# Side-chain replacements in a minibinder against a VapC family toxin

Target, a bacterial VapC family toxin of a type II toxin-antitoxin system: MTARLLLDTNALLWWLADDGERLGAVARDRIADPDAAVYVSAISSTEIAIKQSIGKLRAPDDLADQVEANGFIELPLLIRHGSTLATLPCHHRDPFDRMLLAQASSEGLTLITGDRALAAYDVPLIPTWQ

Starting minibinder, 77 residues: NPDIERALAFLEEAKGKEPDERMMLSEQALISFHAFLRSVAGSNSPEDKAGAKEFARKMAEVLNEAVKRDGSDFGLN

The site combined a hydrophobic, mostly helical target surface (Ile43, Ile50, Ile54, Leu77, Leu85, Pro95, Phe96, Met99) with polar and charged residues, including Thr46, Lys51, Arg93 and Arg98. The binder met it mainly through helix 2, supported by helix 3 and the C-terminal loop. All structures and binding outcomes here were computed predictions, not measurements.

## 1. p.Leu63Asp

The predicted result of p.Leu63Asp was a loss of binding relative to the starting design. Leu63, in binder helix 3, had rested against target Phe96, whereas aspartate found no stable partner. The binder's loop also lost its hydrogen bond to target Lys51 and its contact with target Lys56. A short, charged side chain probably made a poor cover for an aromatic ring. The start remained the running best.

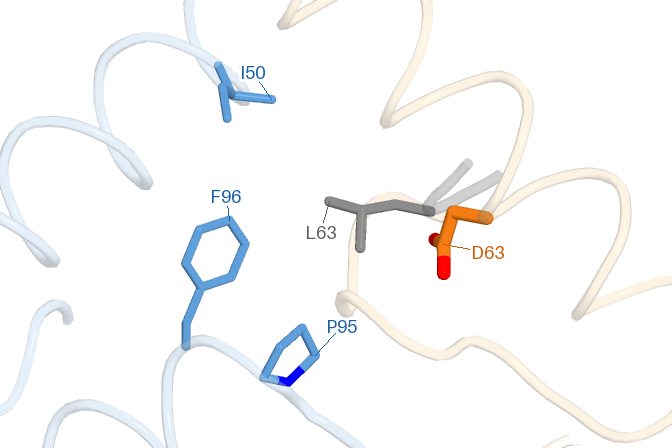
p.Leu63Asp, with the old side chain in gray, the new one in orange, and target Ile50, Pro95 and Phe96 in blue. Here and below, any dashes link polar atoms that lie close in one sampled model; the description keeps to bonds found in a majority of the models.

## 2. p.Glu27Tyr

Given p.Glu27Tyr, modelled binding dropped sharply. Glu27, in binder helix 2, had formed a salt bridge with target Arg98 while lying against Leu85 and Pro95. Tyrosine kept only Leu85. Binder Pro19 and Asp20 also let go of target Arg93, and binder Ser26 of target Pro95, suggesting that the bulky, uncharged ring unsettled this end of the helix. The replacement was discarded.

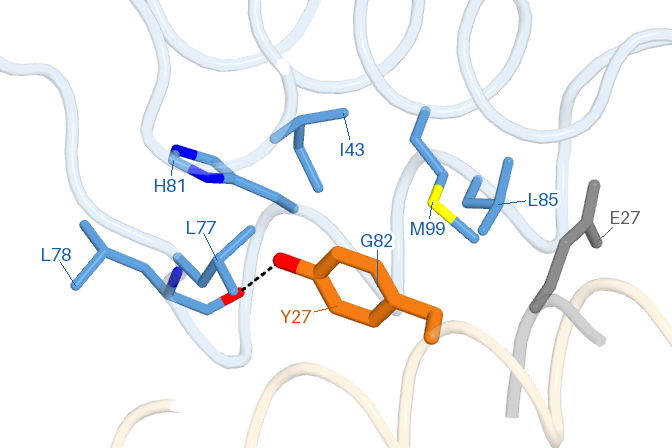
p.Glu27Tyr beside target Leu77, His81, Gly82, Leu85 and Met99.

## 3. p.Leu30Phe/p.Phe33Thr

After p.Leu30Phe/p.Phe33Thr, predicted binding deteriorated greatly. In binder helix 2, Leu30 had contacted target Phe96 and Met99, and Phe33 had covered target Thr46. The variant could not be placed reliably, so its contacts were unknown. Crowding at position 30 and lost coverage at 33 were both plausible, and neither replacement was kept.

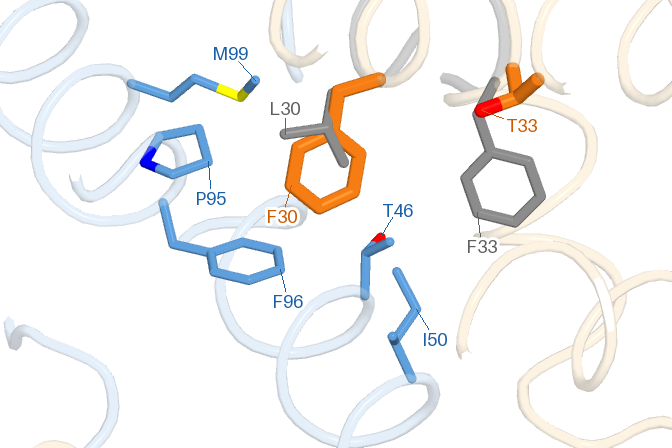
p.Leu30Phe/p.Phe33Thr with target Thr46, Ile50, Pro95, Phe96 and Met99.

## 4. p.Leu30Glu/p.Leu76Glu

In mutant p.Leu30Glu/p.Leu76Glu, computed target binding was diminished. Binder Glu30 still met target Phe96 and Met99 and added a hydrogen bond to Thr46. In the binder's loop, Leu76 had lain against target Lys51 and Lys56, but Glu76 only grazed target Asn10 and Lys56. Burying a charge, losing loop packing, or both may have outweighed the new bond. The running best was unchanged.

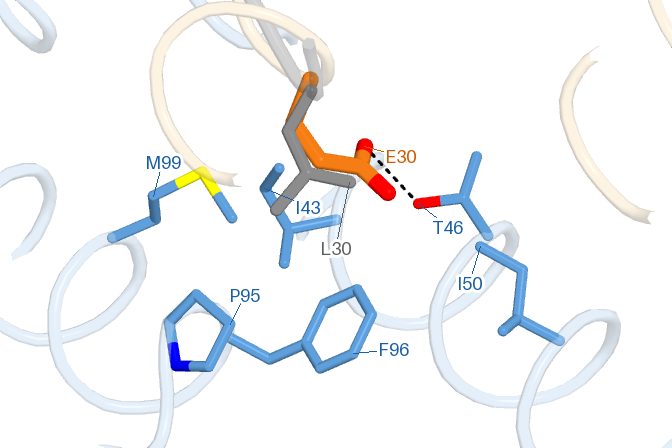
p.Leu30Glu among target Ile43, Thr46, Phe96 and Met99.

## 5. p.Asp20Gln/p.Glu27Trp

When the binder took on p.Asp20Gln/p.Glu27Trp, the predicted result was a large loss of binding. The pair removed the helix 2 carboxylates that had formed salt bridges with target Arg93 and Arg98, respectively. No dependable model of the complex emerged, leaving lost charge and tryptophan's bulk as possible causes. The variant was set aside.

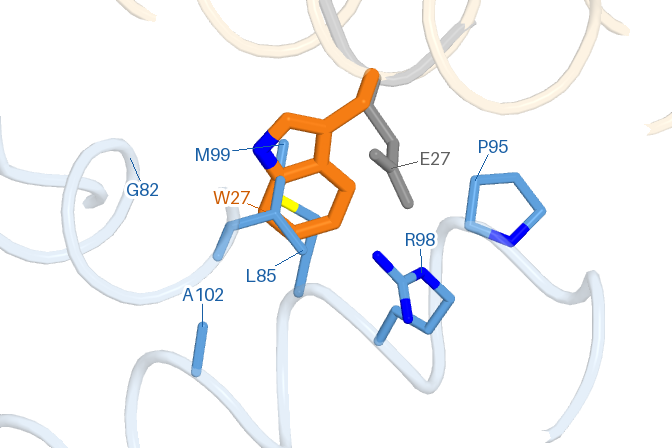
p.Glu27Trp, overlaid on the earlier design's pose, with target Leu85, Pro95, Arg98 and Met99.

## 6. p.Ile31Leu/p.Asn64Ile

Given p.Ile31Leu/p.Asn64Ile, predicted binding rose. In binder helix 2, Ile31 had contacted only target Met99, while leucine also reached target Leu77 and Gly82. In helix 3, Ile64 settled against target Ile54, which asparagine had merely brushed. Binder Leu30 gained target Ile43, although binder Ala56 and Ala60 eased off target Ile50 and Ile54, respectively. A better hydrophobic fit probably explained the gain, but the two contributions were not separated. This variant became the running best.

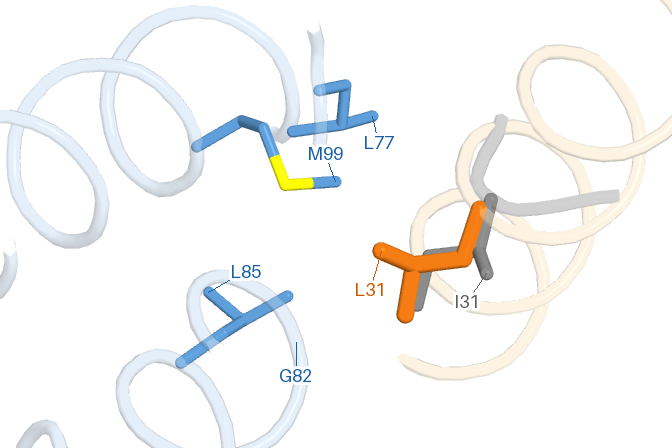
p.Ile31Leu beside target Leu77, Gly82, Leu85 and Met99.

## 7. p.Ser26Arg/p.Phe55Gln

Modelled binding after p.Ser26Arg/p.Phe55Gln deteriorated severely against the new running best. Ser26, in binder helix 2, had sat against target Pro95, and Phe55, in helix 3, had skimmed target Ile50. The variant's placement was too uncertain to interpret. Arginine may have been too large, or repelled by nearby target arginines, while losing phenylalanine may have disturbed the binder's own packing. Both replacements were dropped.

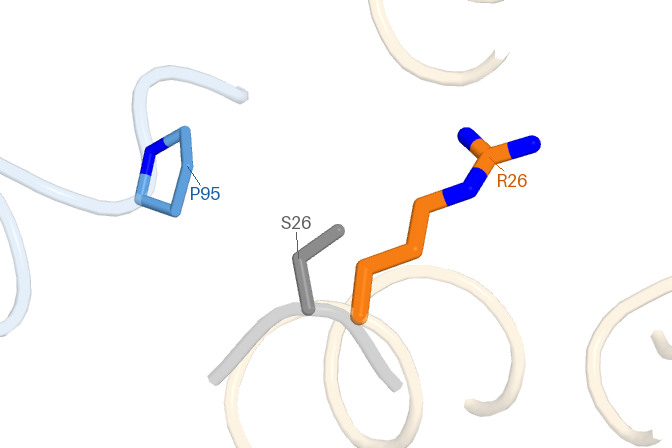
p.Ser26Arg next to target Pro95.

## 8. p.Ala56Ile

In mutant p.Ala56Ile, predicted target binding was enhanced. Ala56, in binder helix 3, had scarcely reached target Ile50, whereas isoleucine engaged both Ala49 and Ile50 on that target helix. The larger aliphatic side chain apparently filled spare room, enough to offset the lost contact between binder Met59 and target Phe96. The replacement joined those from step 6 in the running best.

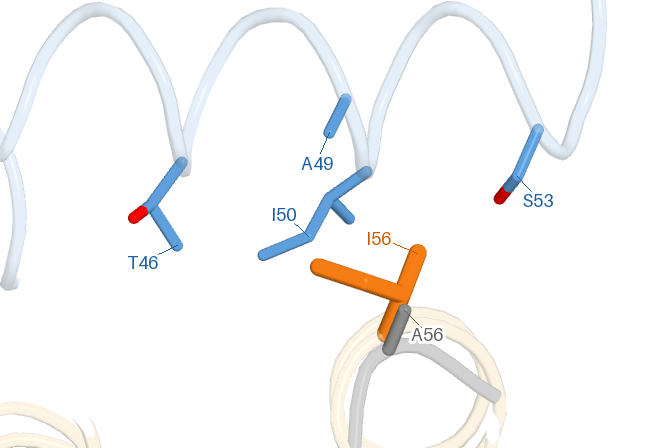
p.Ala56Ile with target Thr46, Ala49, Ile50 and Ser53.

## 9. p.Glu27Phe/p.Leu31Gln

The expected result of p.Glu27Phe/p.Leu31Gln was a large loss of binding. Binder Phe27 spread over target Leu77, His81, Gly82, Leu85 and Met99, but the salt bridge to Arg98 was gone, and binder Gln31 retained only target Leu77. Binder Asp20 picked up target Arg98, while binder Pro19 and Met23 left target Arg93. Broad aromatic contact seemingly could not repay the rearranged charge pairing and thinner packing at position 31. The running best stood.

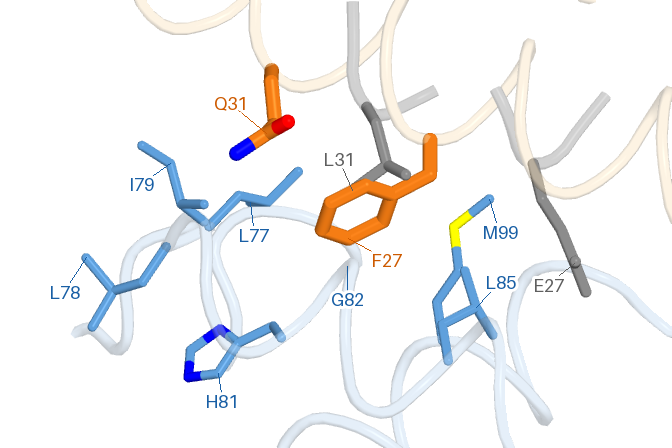
p.Glu27Phe/p.Leu31Gln among target Leu77, His81, Gly82, Leu85 and Met99.

## 10. p.Ile64Glu

Given p.Ile64Glu, computed binding stayed about level. Like isoleucine, glutamate at this helix 3 position leaned on target Ile54, presumably through its methylene groups with the charge left in solvent. This tolerance hinted that binder Leu31 mattered more in step 6, though it was never tested alone. The running best kept Ile64.

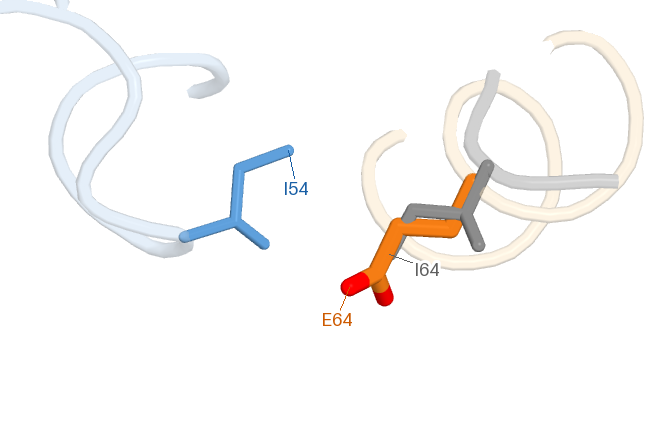
p.Ile64Glu next to target Ile54.

## 11. p.Leu31Gln/p.His34Phe

After p.Leu31Gln/p.His34Phe, predicted binding deteriorated. Binder Gln31 made only glancing contact with target Leu77, Gly82, Leu85 and Met99. One helical turn along, Phe34 preserved histidine's packing against target Ala42, Ile43 and Leu77, but touched Thr46 without the hydrogen bond. Binder Leu30 also lost target Ile43. Either a polar amide in a hydrophobic patch or the missing bond could have been responsible. Neither replacement was retained.

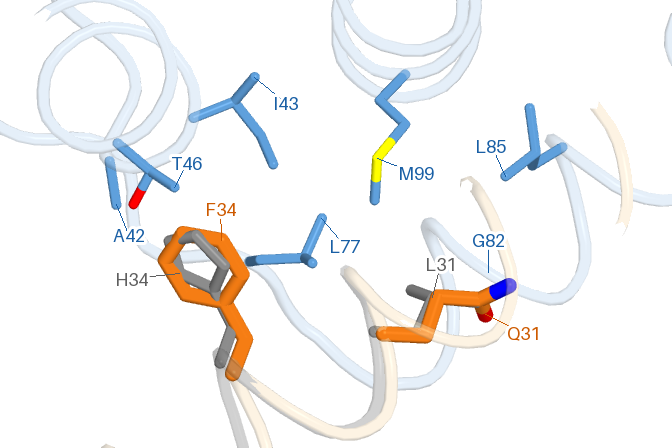
p.Leu31Gln/p.His34Phe with target Ala42, Ile43, Thr46, Leu77, Gly82 and Met99.

## 12. p.Asp20Glu/p.His34Val

Mutant p.Asp20Glu/p.His34Val had diminished modelled binding. Despite keeping the charge, binder Glu20 lost the salt bridge to target Arg93 and lay against Cys90 instead. Binder Val34 held target Leu77 but gave up Ala42, Ile43 and the Thr46 hydrogen bond, probably because it was too short and nonpolar. Either change could have contributed, and the pair was discarded.

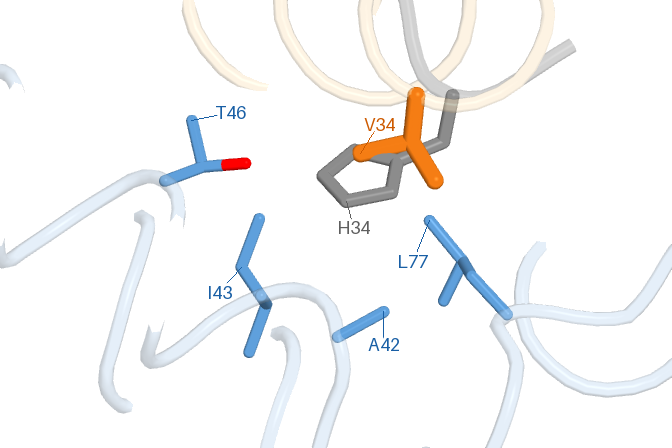
p.His34Val beside target Ala42, Ile43, Thr46 and Leu77.

## 13. p.Glu27Tyr

When the running best took on p.Glu27Tyr, the predicted result was a loss of binding, less severe than on the starting design in step 2. This time binder Tyr27 touched target Leu85, Pro95, Arg98 and Met99 and hydrogen-bonded to Arg98, while binder Leu30 lost target Met99. A neutral hydrogen bond appeared to be an incomplete substitute for the salt bridge. Glu27 stayed.

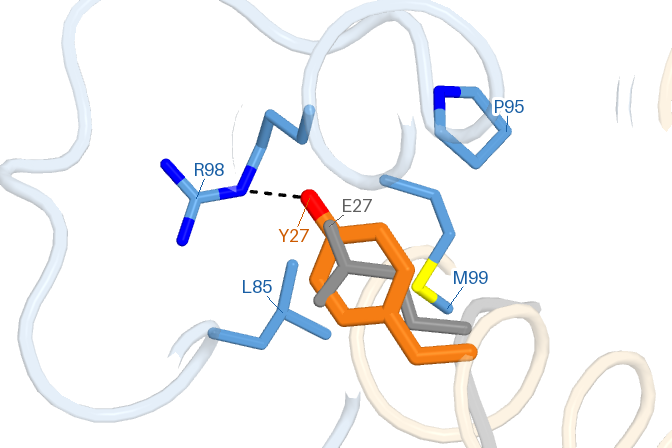
p.Glu27Tyr with target Leu85, Pro95, Arg98 and Met99.

## 14. p.Asp20Gln

Predicted binding, given p.Asp20Gln, stayed roughly level. Binder Gln20 lost the salt bridge to target Arg93 and only brushed that residue and Cys90. The bridge thus seemed dispensable, as exposed ion pairs often are. This pointed toward binder Trp27 in step 5 and Val34 in step 12 as the likelier liabilities, although neither comparison was exact. The running best kept Asp20.

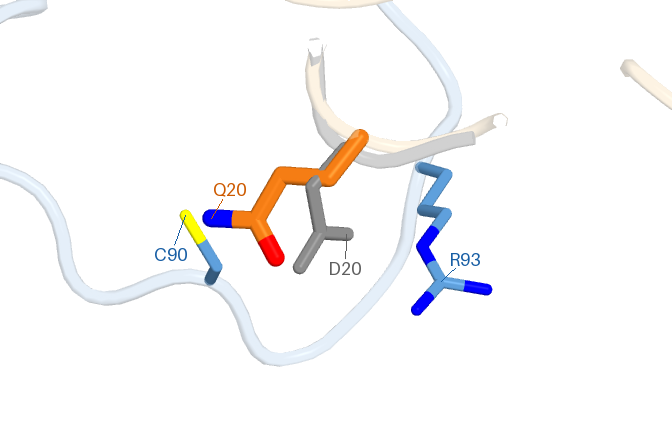
p.Asp20Gln near target Cys90 and Arg93.

## 15. p.Phe33Lys/p.Phe74Arg

Computed binding after p.Phe33Lys/p.Phe74Arg deteriorated greatly. Binder Phe33 had covered target Thr46. Phe74, in the binder's loop, had rested on target Asp94 and Pro95, its backbone hydrogen-bonded to target Lys51. The variant had no trustworthy bound arrangement. Exchanging both rings for positive charges plausibly cost packing and added repulsion near the target's basic residues. The pair was not carried forward.

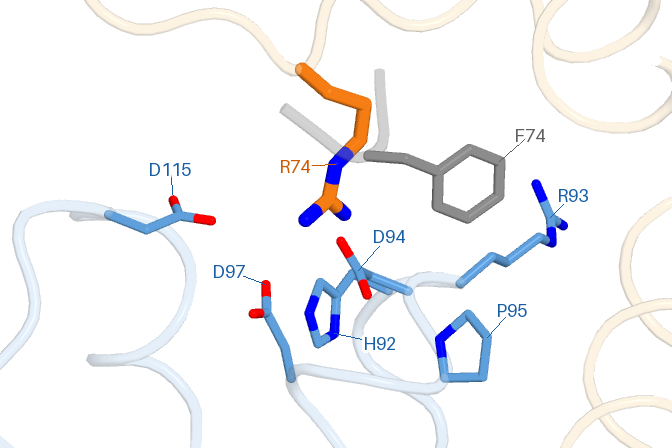
p.Phe74Arg, overlaid on the earlier design's pose, with target His92, Arg93, Asp94, Pro95 and Asp97.

## 16. p.Pro19Ala/p.Glu27Phe

In mutant p.Pro19Ala/p.Glu27Phe, predicted target binding was greatly diminished. Early in binder helix 2, Ala19 lost proline's contact with target Arg93. Binder Phe27 again abandoned target Arg98 and Pro95 for the patch around Leu77, His81 and Gly82. Binder Met23 shifted from target Arg93 toward Leu85 and Pro95, and binder Leu30 lost target Phe96. The resemblance to step 9 implicated phenylalanine without isolating it. The running best was unchanged.

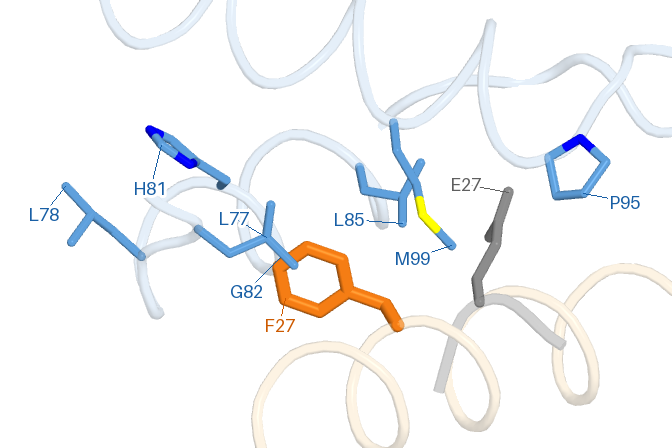
p.Glu27Phe among target Leu77, His81, Gly82, Leu85 and Met99.

## 17. p.Leu76Ile

The expected result of p.Leu76Ile was essentially no change in binding. In the binder's loop, isoleucine kept target Lys51 and Lys56 but lost Ile54, while binder Met23 gained target Pro95. Either aliphatic isomer apparently suited the hydrocarbon stems of the lysines. Leu76 was retained.

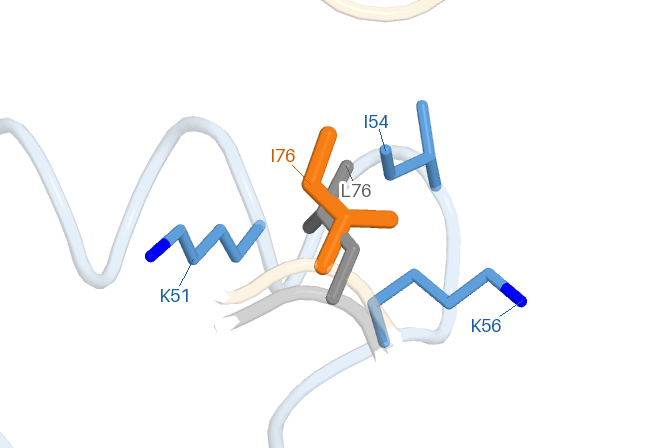
p.Leu76Ile beside target Lys51, Ile54 and Lys56.

## 18. p.Pro19Asp/p.His34Arg

Given p.Pro19Asp/p.His34Arg, modelled binding dropped. Binder Asp19 still touched target Arg93, and binder Arg34 reproduced histidine's contacts with target Ala42, Ile43 and Leu77, along with the Thr46 hydrogen bond. Binder Asp20 even gained target Cys90. The contacts did not explain the decline, and the pair was set aside.

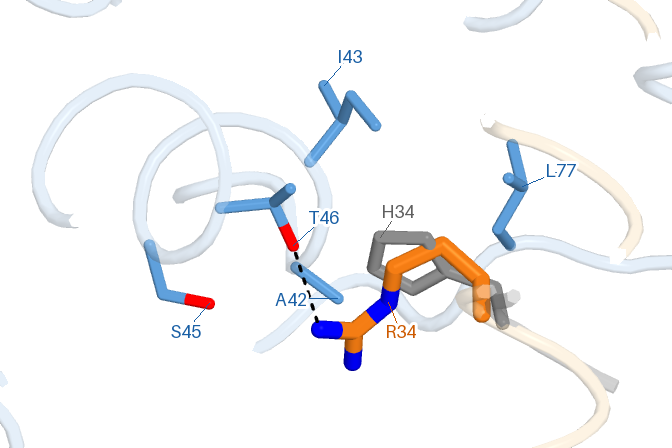
p.His34Arg with target Ala42, Ile43, Ser45, Thr46 and Leu77.

## Final design

The best design overall came from step 8 and carried p.Ile31Leu/p.Ala56Ile/p.Asn64Ile. Its predicted binding was far better than that of the start, and its interface was modelled with confidence.

Final sequence: NPDIERALAFLEEAKGKEPDERMMLSEQALLSFHAFLRSVAGSNSPEDKAGAKEFIRKMAEVLIEAVKRDGSDFGLN

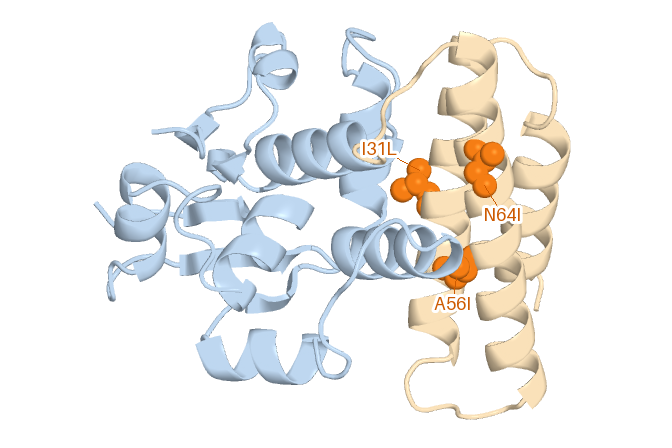
The whole final complex, with the target in pale blue, the binder in pale orange, and the side chains that differ from the start as orange spheres.

## What the predictions favored

Binder helix 2 carried most of the interface. The clearest preference was for glutamate at position 27, paired with target Arg98. Every variant with an aromatic residue there lost predicted binding, even when the ring made broad contact. The predictions also favored Leu30 against target Ile43, Phe96 and Met99, Leu31 against target Leu77, Gly82 and Met99, and His34 hydrogen-bonded to target Thr46. A small binder Ser26 and aromatic Phe33 and Phe74 seemed worth keeping too. Apart from position 27, these preferences rested on paired replacements and were less certain.

On binder helix 3, the predictions favored sizeable aliphatic side chains, with Ile56 against target Ala49 and Ile50, and Leu63 against target Phe96, each supported by a single replacement. Elsewhere the binder had more freedom, tolerating glutamine at 20, glutamate at 64 and isoleucine at 76. The choices to avoid were rings at binder position 27, aspartate at 63 and, more tentatively, polar or charged side chains at 30, 31, 33 and 74, or giving up histidine at 34.